The surface this binder covers is a patchwork of helices and loops, with several arginines and acidic side chains, a loop containing two adjacent glycines, and a methionine near a phenylalanine. It belongs to the helicase ATP-binding domain of CshA, an ATP-dependent RNA helicase from Limosilactobacillus reuteri.

Here is the target: IPMVLEGKDVIGQAQTGTGKTAAFGLPIIENVDTENPNIQAIIISPTRELAIQTQEELYRLGKDKHVRVQVVYGGADIRRQIKSLKQHPQILVGTPGRLRDHINRHTVKLDHIKTLVLDEADEMLNMGFLEDIESIIKETPDDRQTLLFSATMPPEIKRIGVQFMSDPETV

And here is our starting design, a 75-residue minibinder: GDERRREIQEKIERATRNIGRLISDFQKYAGEVQEEIENGEGDEEEKRADVAEQRAEVIDEVQKNKNYIERLAAQ

In silico complex, binder last:
Amino acid sequence: IPMVLEGKDVIGQAQTGTGKTAAFGLPIIENVDTENPNIQAIIISPTRELAIQTQEELYRLGKDKHVRVQVVYGGADIRRQIKSLKQHPQILVGTPGRLRDHINRHTVKLDHIKTLVLDEADEMLNMGFLEDIESIIKETPDDRQTLLFSATMPPEIKRIGVQFMSDPETV
Amino acid sequence: GDERRREIQEKIERATRNIGRLISDFQKYAGEVQEEIENGEGDEEEKRADVAEQRAEVIDEVQKNKNYIERLAAQ
């Protein structure tokens, strides 16, 4: 948490699901400007189940600050997600394919992102989402904090660290 | 070991459930749009184009899950 609060890019390796969301979520929630209608943090997750769990935990953590957290994932009616996005969530959680679709439709704009989280990056790679992830990252400002969580560090994930992160601390 | 084998099996089961949810959610969405068309709600051509686009996205994501399952099973 201290390194995340300092604004440094972080690589978290060999993580369990427990406590990880609070470790990155509390700093994100602390940094959210609730008077700003733009999306300020994005968490990219490999599966619908993880994305929903993450959204629910972030909602709980940010409830007293009235932080709006929305989840998007594939298969579900995109029109309902578009309608919900008009409520201006500050934090967006989603799976790579649907996030890319919302970006292509201009229903999600990431040009005000302060924090980007790649959750279980090696699993997203194994599911074939590497190109989607790279496309999403390129839509965010260069001046952002990037957090990467991955149990393993295959060459493709290491390349993301080299290409898209700035002097990351590994924990 | 047995622990790794169980982890792989759990990932396969999760990906399998994801395929089912993708198909089920799409079928519900497509049915709702069909009812809207039958009720004369909105632009029929636009609605049919949206469904076709969503169908293509679901097919792609189902294929990704199938490929992932095959990779896991080969381990």

Every structure and outcome we discuss is computed by a structural model, so take them as plausible but untested. Each mutant is made from the best binder so far, the current lead, and compared with it.

## Mutant 1: Y29F

We begin with Y29F, which is predicted to be harmless but no improvement, so the starting design stays the current lead. Tyr29, on the binder's first helix, rests against the target's Asp77. Phenylalanine keeps the ring and drops the hydroxyl, but the model cannot place this mutant reliably, so its contacts are unknown.

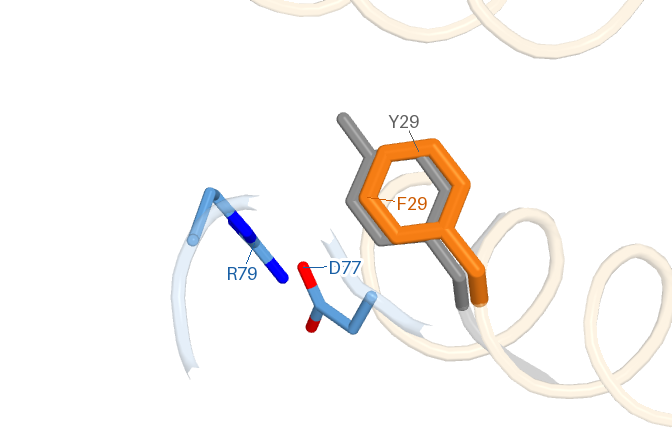
Y29F beside the target's Asp77 and Arg79, with the old side chain in gray, the new one in orange and target residues in blue. Only one of the repeated predictions is pictured each time, with dashes for its possible hydrogen bonds; a bond that most other predictions lack is treated as absent in the text.

## Mutant 2: Y29E

At the same position, Y29E is predicted to be harmful. The ring that lies against the target's Asp77 becomes a carboxylate. Repulsion between the two acids is a reasonable guess, though we have no dependable structure to check.

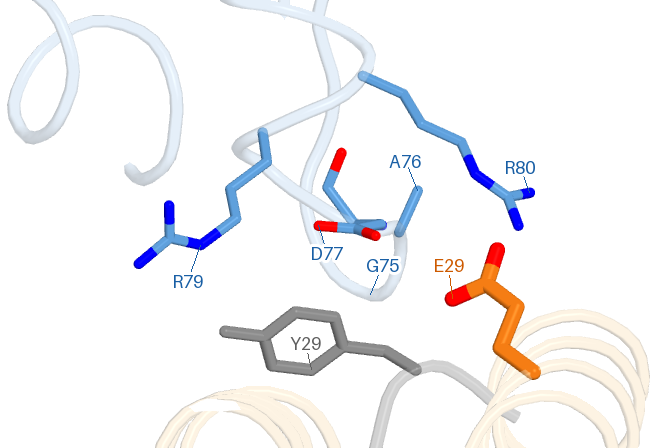
Y29E with the target's Asp77, Arg79 and Arg80.

## Mutant 3: Y29F and E57D

Combine Y29F with E57D, and the binder is predicted to bind more weakly. Glu57, on its second helix, sits near the target's Asp101, and aspartate keeps that like charge on a shorter arm. Since Y29F alone is neutral, suspicion falls on E57D or the pairing, but the uncertain placement leaves the mechanism open.

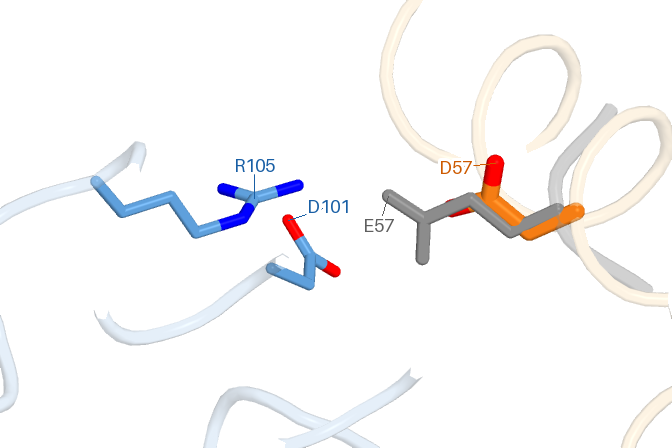
E57D with the target's Asp101 and Arg105.

## Mutant 4: R17L and E61D

With R17L and E61D together, the model finds binding less likely. The binder's Arg17 forms a salt bridge with the target's Glu49, while its Glu61 only grazes the target's Gly74 and Phe129. Leucine cannot make that bridge, which may matter, but the new contacts are unresolved and neither change is tried alone.

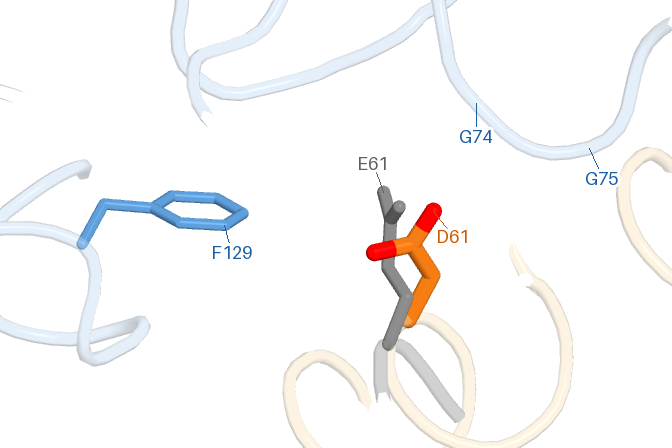
E61D with the target's Gly74, Gly75 and Phe129.

## Mutant 5: L22E

L22E is predicted to weaken binding. Leu22, on the binder's first helix, lies against Gly74 in the target's glycine loop. No trustworthy complex emerges, but pressing a charge against a glycine, which has no side chain to compensate, is probably costly.

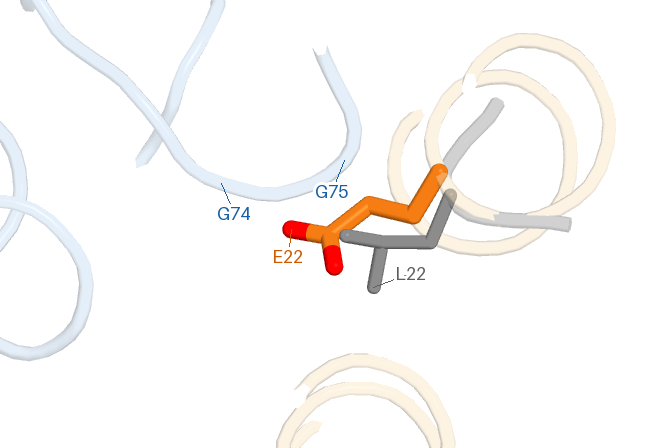
L22E beside the target's Gly74 and Gly75.

## Mutant 6: L22H

For L22H, the prediction is also harmful. Histidine puts a rigid, polar ring where leucine covers the target's Gly74, and again its position is uncertain. Both replacements suggest that this spot prefers a nonpolar side chain.

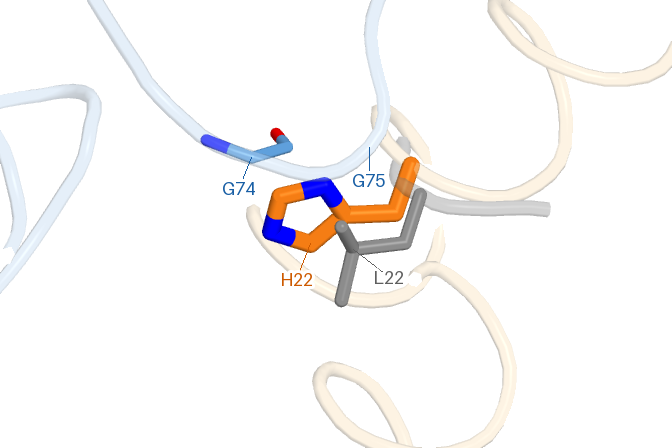
L22H beside the target's Gly74 and Gly75.

## Mutant 7: R17H and D25H

The mutant carrying R17H and D25H is less likely to bind, by the model. In the current lead, binder Arg17 pairs with target Glu49, and binder Asp25 with target Arg48. Histidine is mostly uncharged, so both salt bridges are presumably lost, although we cannot confirm that or divide the blame.

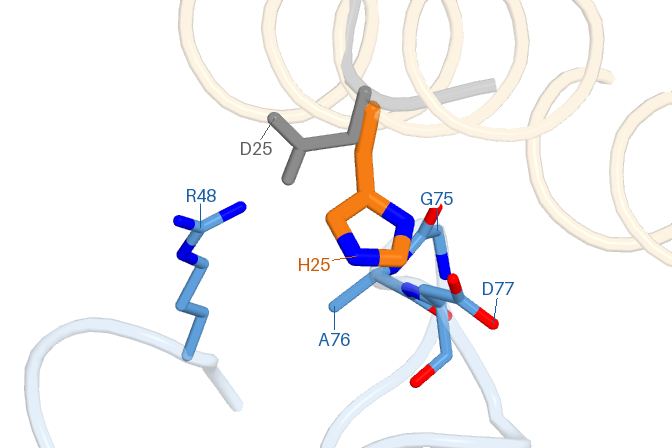
D25H, overlaid on the current lead's pose, with the target's Arg48, Gly75, Ala76 and Asp77.

## Mutant 8: D25E and E57R

D25E with E57R is predicted to be harmful. The first lengthens the acid that pairs with the target's Arg48, and the second replaces an acid near the target's Asp101 with a base. The charges look sensible on paper, and without a reliable complex the contacts do not explain the result.

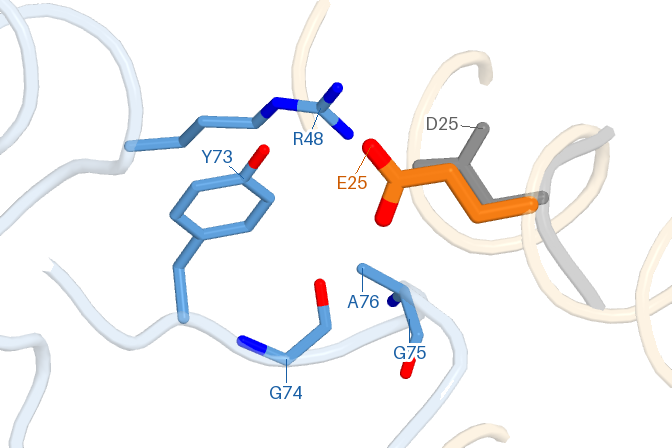
D25E, overlaid on the current lead's pose, with the target's Arg48 and Tyr73 through Ala76.

## Mutant 9: R21F

The R21F mutant is predicted to bind far more tightly, and it becomes the current lead. Arg21, on the binder's first helix, presses against the target's Arg48, positive against positive. Phenylalanine keeps the contact without the charge, so the gain probably comes from relieving repulsion and offering arginine a flat surface.

Nearby, the binder's Asn18 now touches the target's Thr47 and hydrogen-bonds to the backbone of target Arg48, although binder Tyr68 loses a hydrogen bond to target Glu123.

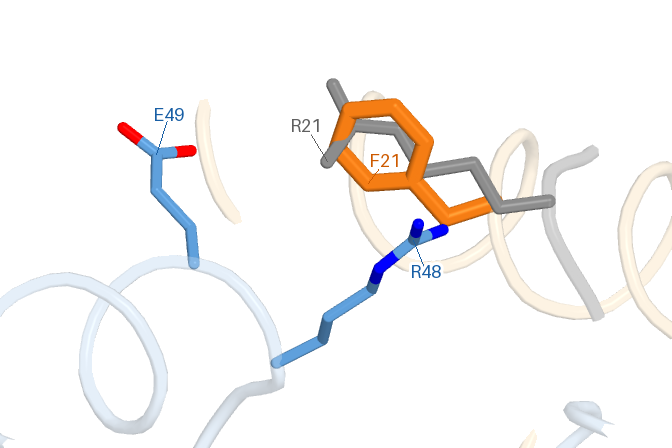
R21F with the target's Arg48 and Glu49.

## Mutant 10: D50L

D50L is predicted to be very helpful, and we carry it forward with R21F. Asp50, on the binder's second helix, has no consistent partner, whereas leucine settles against the target's Ile78 and Arg79. The binder's Gln54 also gains a hydrogen bond to the backbone of that isoleucine. Added nonpolar packing is the likely benefit; remember that even arginine has a hydrocarbon stem.

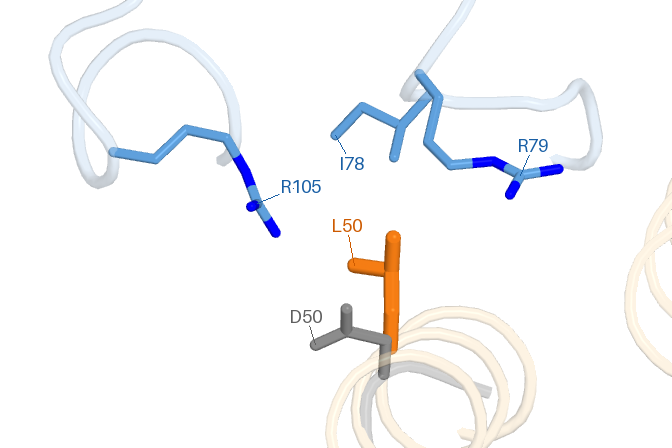
D50L with the target's Ile78, Arg79 and Arg105.

## Mutant 11: A15L and Y29F

Add A15L and Y29F, and the model predicts tighter binding, so both join the current lead. On the binder's first helix, Ala15 makes no lasting contact, but leucine reaches the target's Met127, a good hydrophobic match. Binder Phe29 rests on target Asp77 as the tyrosine does.

Elsewhere, the binder's Lys11 and Arg14 gain salt bridges to the target's Glu123 and Glu120, respectively, while binder Leu50 slips off target Ile78. It is tempting to credit A15L, but neither change is tested alone on this background.

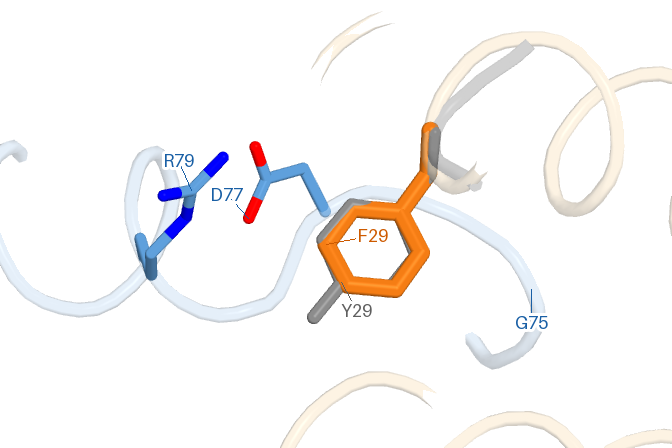
Y29F with the target's Gly75, Asp77 and Arg79.

## Mutant 12: D25N

D25N makes binding less likely, by the model. Asparagine is about the size of aspartate and still lies against the target's Gly75, but the salt bridge to the target's Arg48 disappears. This is a fairly clean sign that the charge matters.

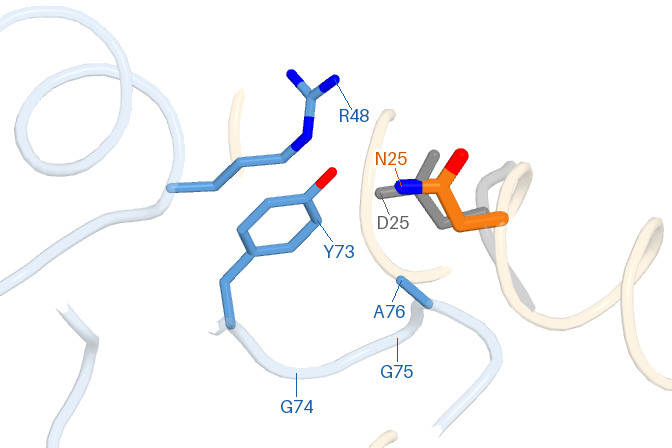
D25N with the target's Arg48 and Tyr73 through Ala76.

## Mutant 13: N18T and D25S

Together, N18T and D25S are predicted to be very harmful. Threonine gives up asparagine's hold on the target's Thr47 and Arg48 backbone, merely brushing target Glu49. Serine loses the salt bridge to that same arginine and scarcely reaches target Gly75.

The binder's Phe21 picks up contacts with the target's Tyr73 and Gly75, but binder Arg14, Leu15 and Leu22 each lose one. This suggests that the first helix sits differently, though we cannot say which change is responsible.

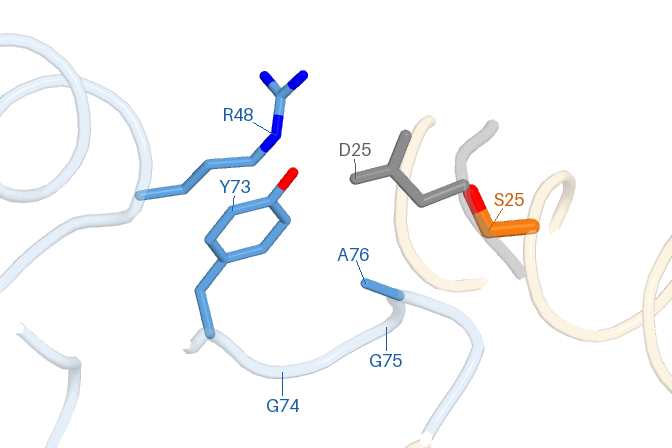
D25S with the target's Arg48 and Tyr73 through Ala76.

## Mutant 14: F21Y

F21Y is predicted to be harmless, with no gain, so the current lead keeps phenylalanine. Either ring lies against the target's Arg48. Apparently the aromatic surface does the work and the hydroxyl adds little.

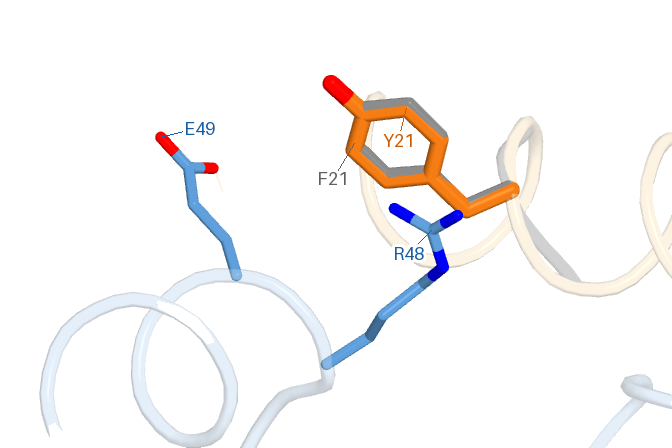
F21Y with the target's Arg48 and Glu49.

## Mutant 15: R71Q

R71Q leaves predicted binding about the same and is not kept. Arg71, late in the binder's second helix, hydrogen-bonds to the backbone of the target's Asn126, which the shorter glutamine hardly reaches. That bond therefore seems dispensable.

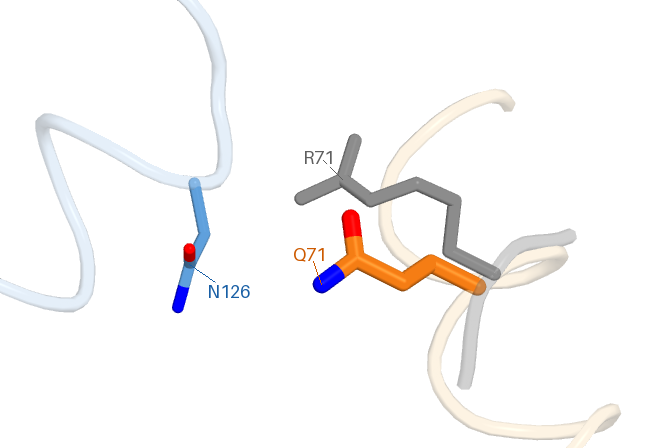
R71Q beside the target's Asn126.

## Mutant 16: E57F

With E57F, the binder is about as likely to bind, by the model, and the current lead stands. Its Glu57 by now forms a salt bridge with the target's Arg98 while remaining near target Asp101. Phenylalanine exchanges both charge interactions for packing against the target's Gly74, Gly97 and Arg98.

Meanwhile, binder Gln54 trades hydrogen bonds to the backbone of target Ala76 and Ile78 for one to target Arg98. The gains and losses may simply cancel.

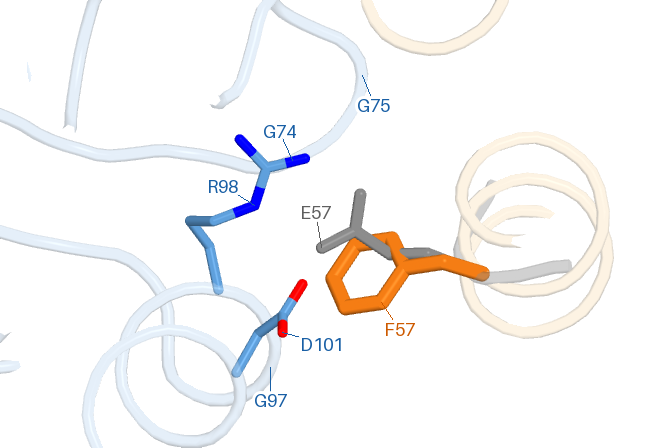
E57F with the target's Gly74, Gly97, Arg98 and Asp101.

## Mutant 17: V33Y

The V33Y mutant is predicted to bind more weakly. Val33, on the binder's first helix, only skims the target's Arg79. Tyrosine lies against that arginine and hydrogen-bonds to it, and binder Leu50 regains target Ile78. These contacts look favorable, so they do not explain the outcome.

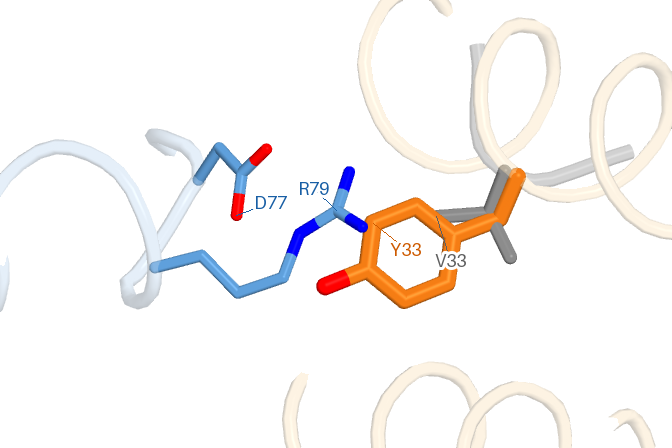
V33Y with the target's Asp77 and Arg79.

## Mutant 18: N65I

For N65I, the model predicts much weaker binding. Asn65, on the binder's second helix, has only glancing contact with the target's Met127. Isoleucine packs against it, but binder Arg14 loses its bridge to target Glu120, and binder Lys64 leaves target Phe129. Perhaps the branched side chain fits only by displacing its neighbors.

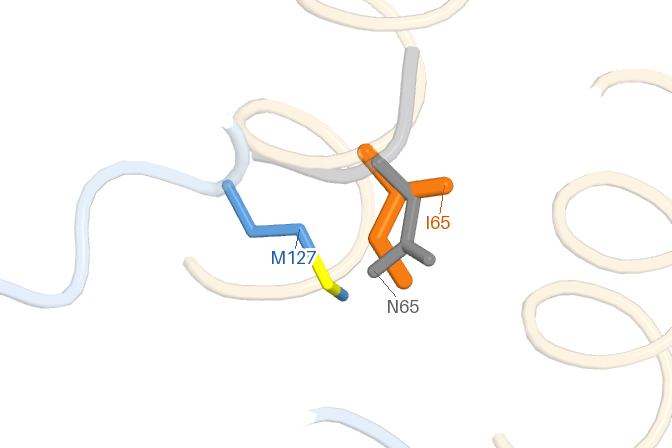
N65I beside the target's Met127.

## The design and its target

The best design overall is mutant 11, which carries A15L, R21F, Y29F and D50L. It is predicted to bind far more tightly than the start, and the model is confident about its interface.

Here is its sequence: GDERRREIQEKIERLTRNIGFLISDFQKFAGEVQEEIENGEGDEEEKRALVAEQRAEVIDEVQKNKNYIERLAAQ

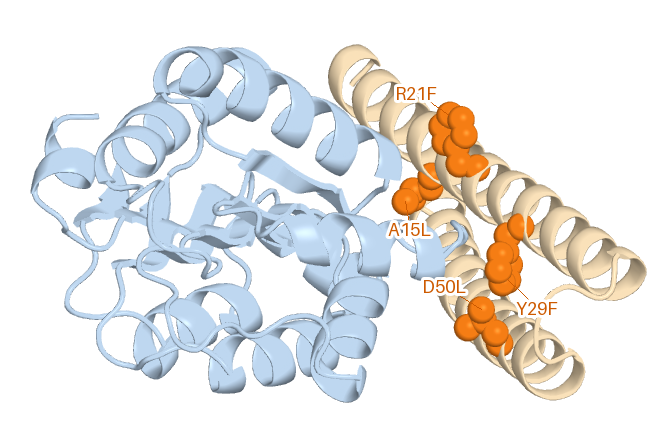
The whole complex, with the target in pale blue, the binder in pale orange and the side chains changed from the start as orange spheres.

So what does this target want? On the binder's first helix, the predictions favor surrounding the target's Arg48 with an aromatic ring at position 21 and an aspartate at 25, with Asn18 bonding to its backbone. They favor leucine at 22 against the glycine loop and a ring at 29 against target Asp77. Leucine at 15 on target Met127 and arginine at 17 facing target Glu49 also fit, although they, like binder Asn18, are tested only in pairs of changes.

On the second helix, the predictions favor leucine at 50, beside the target's Ile78 and Arg79, while position 57 tolerates phenylalanine and 71 tolerates glutamine. They argue against a positive charge at binder position 21, an acid at 29, polar residues at 22 and removing the charge at 25. They also disfavor tyrosine at 33 and isoleucine at 65, where more local contact comes with weaker predicted binding.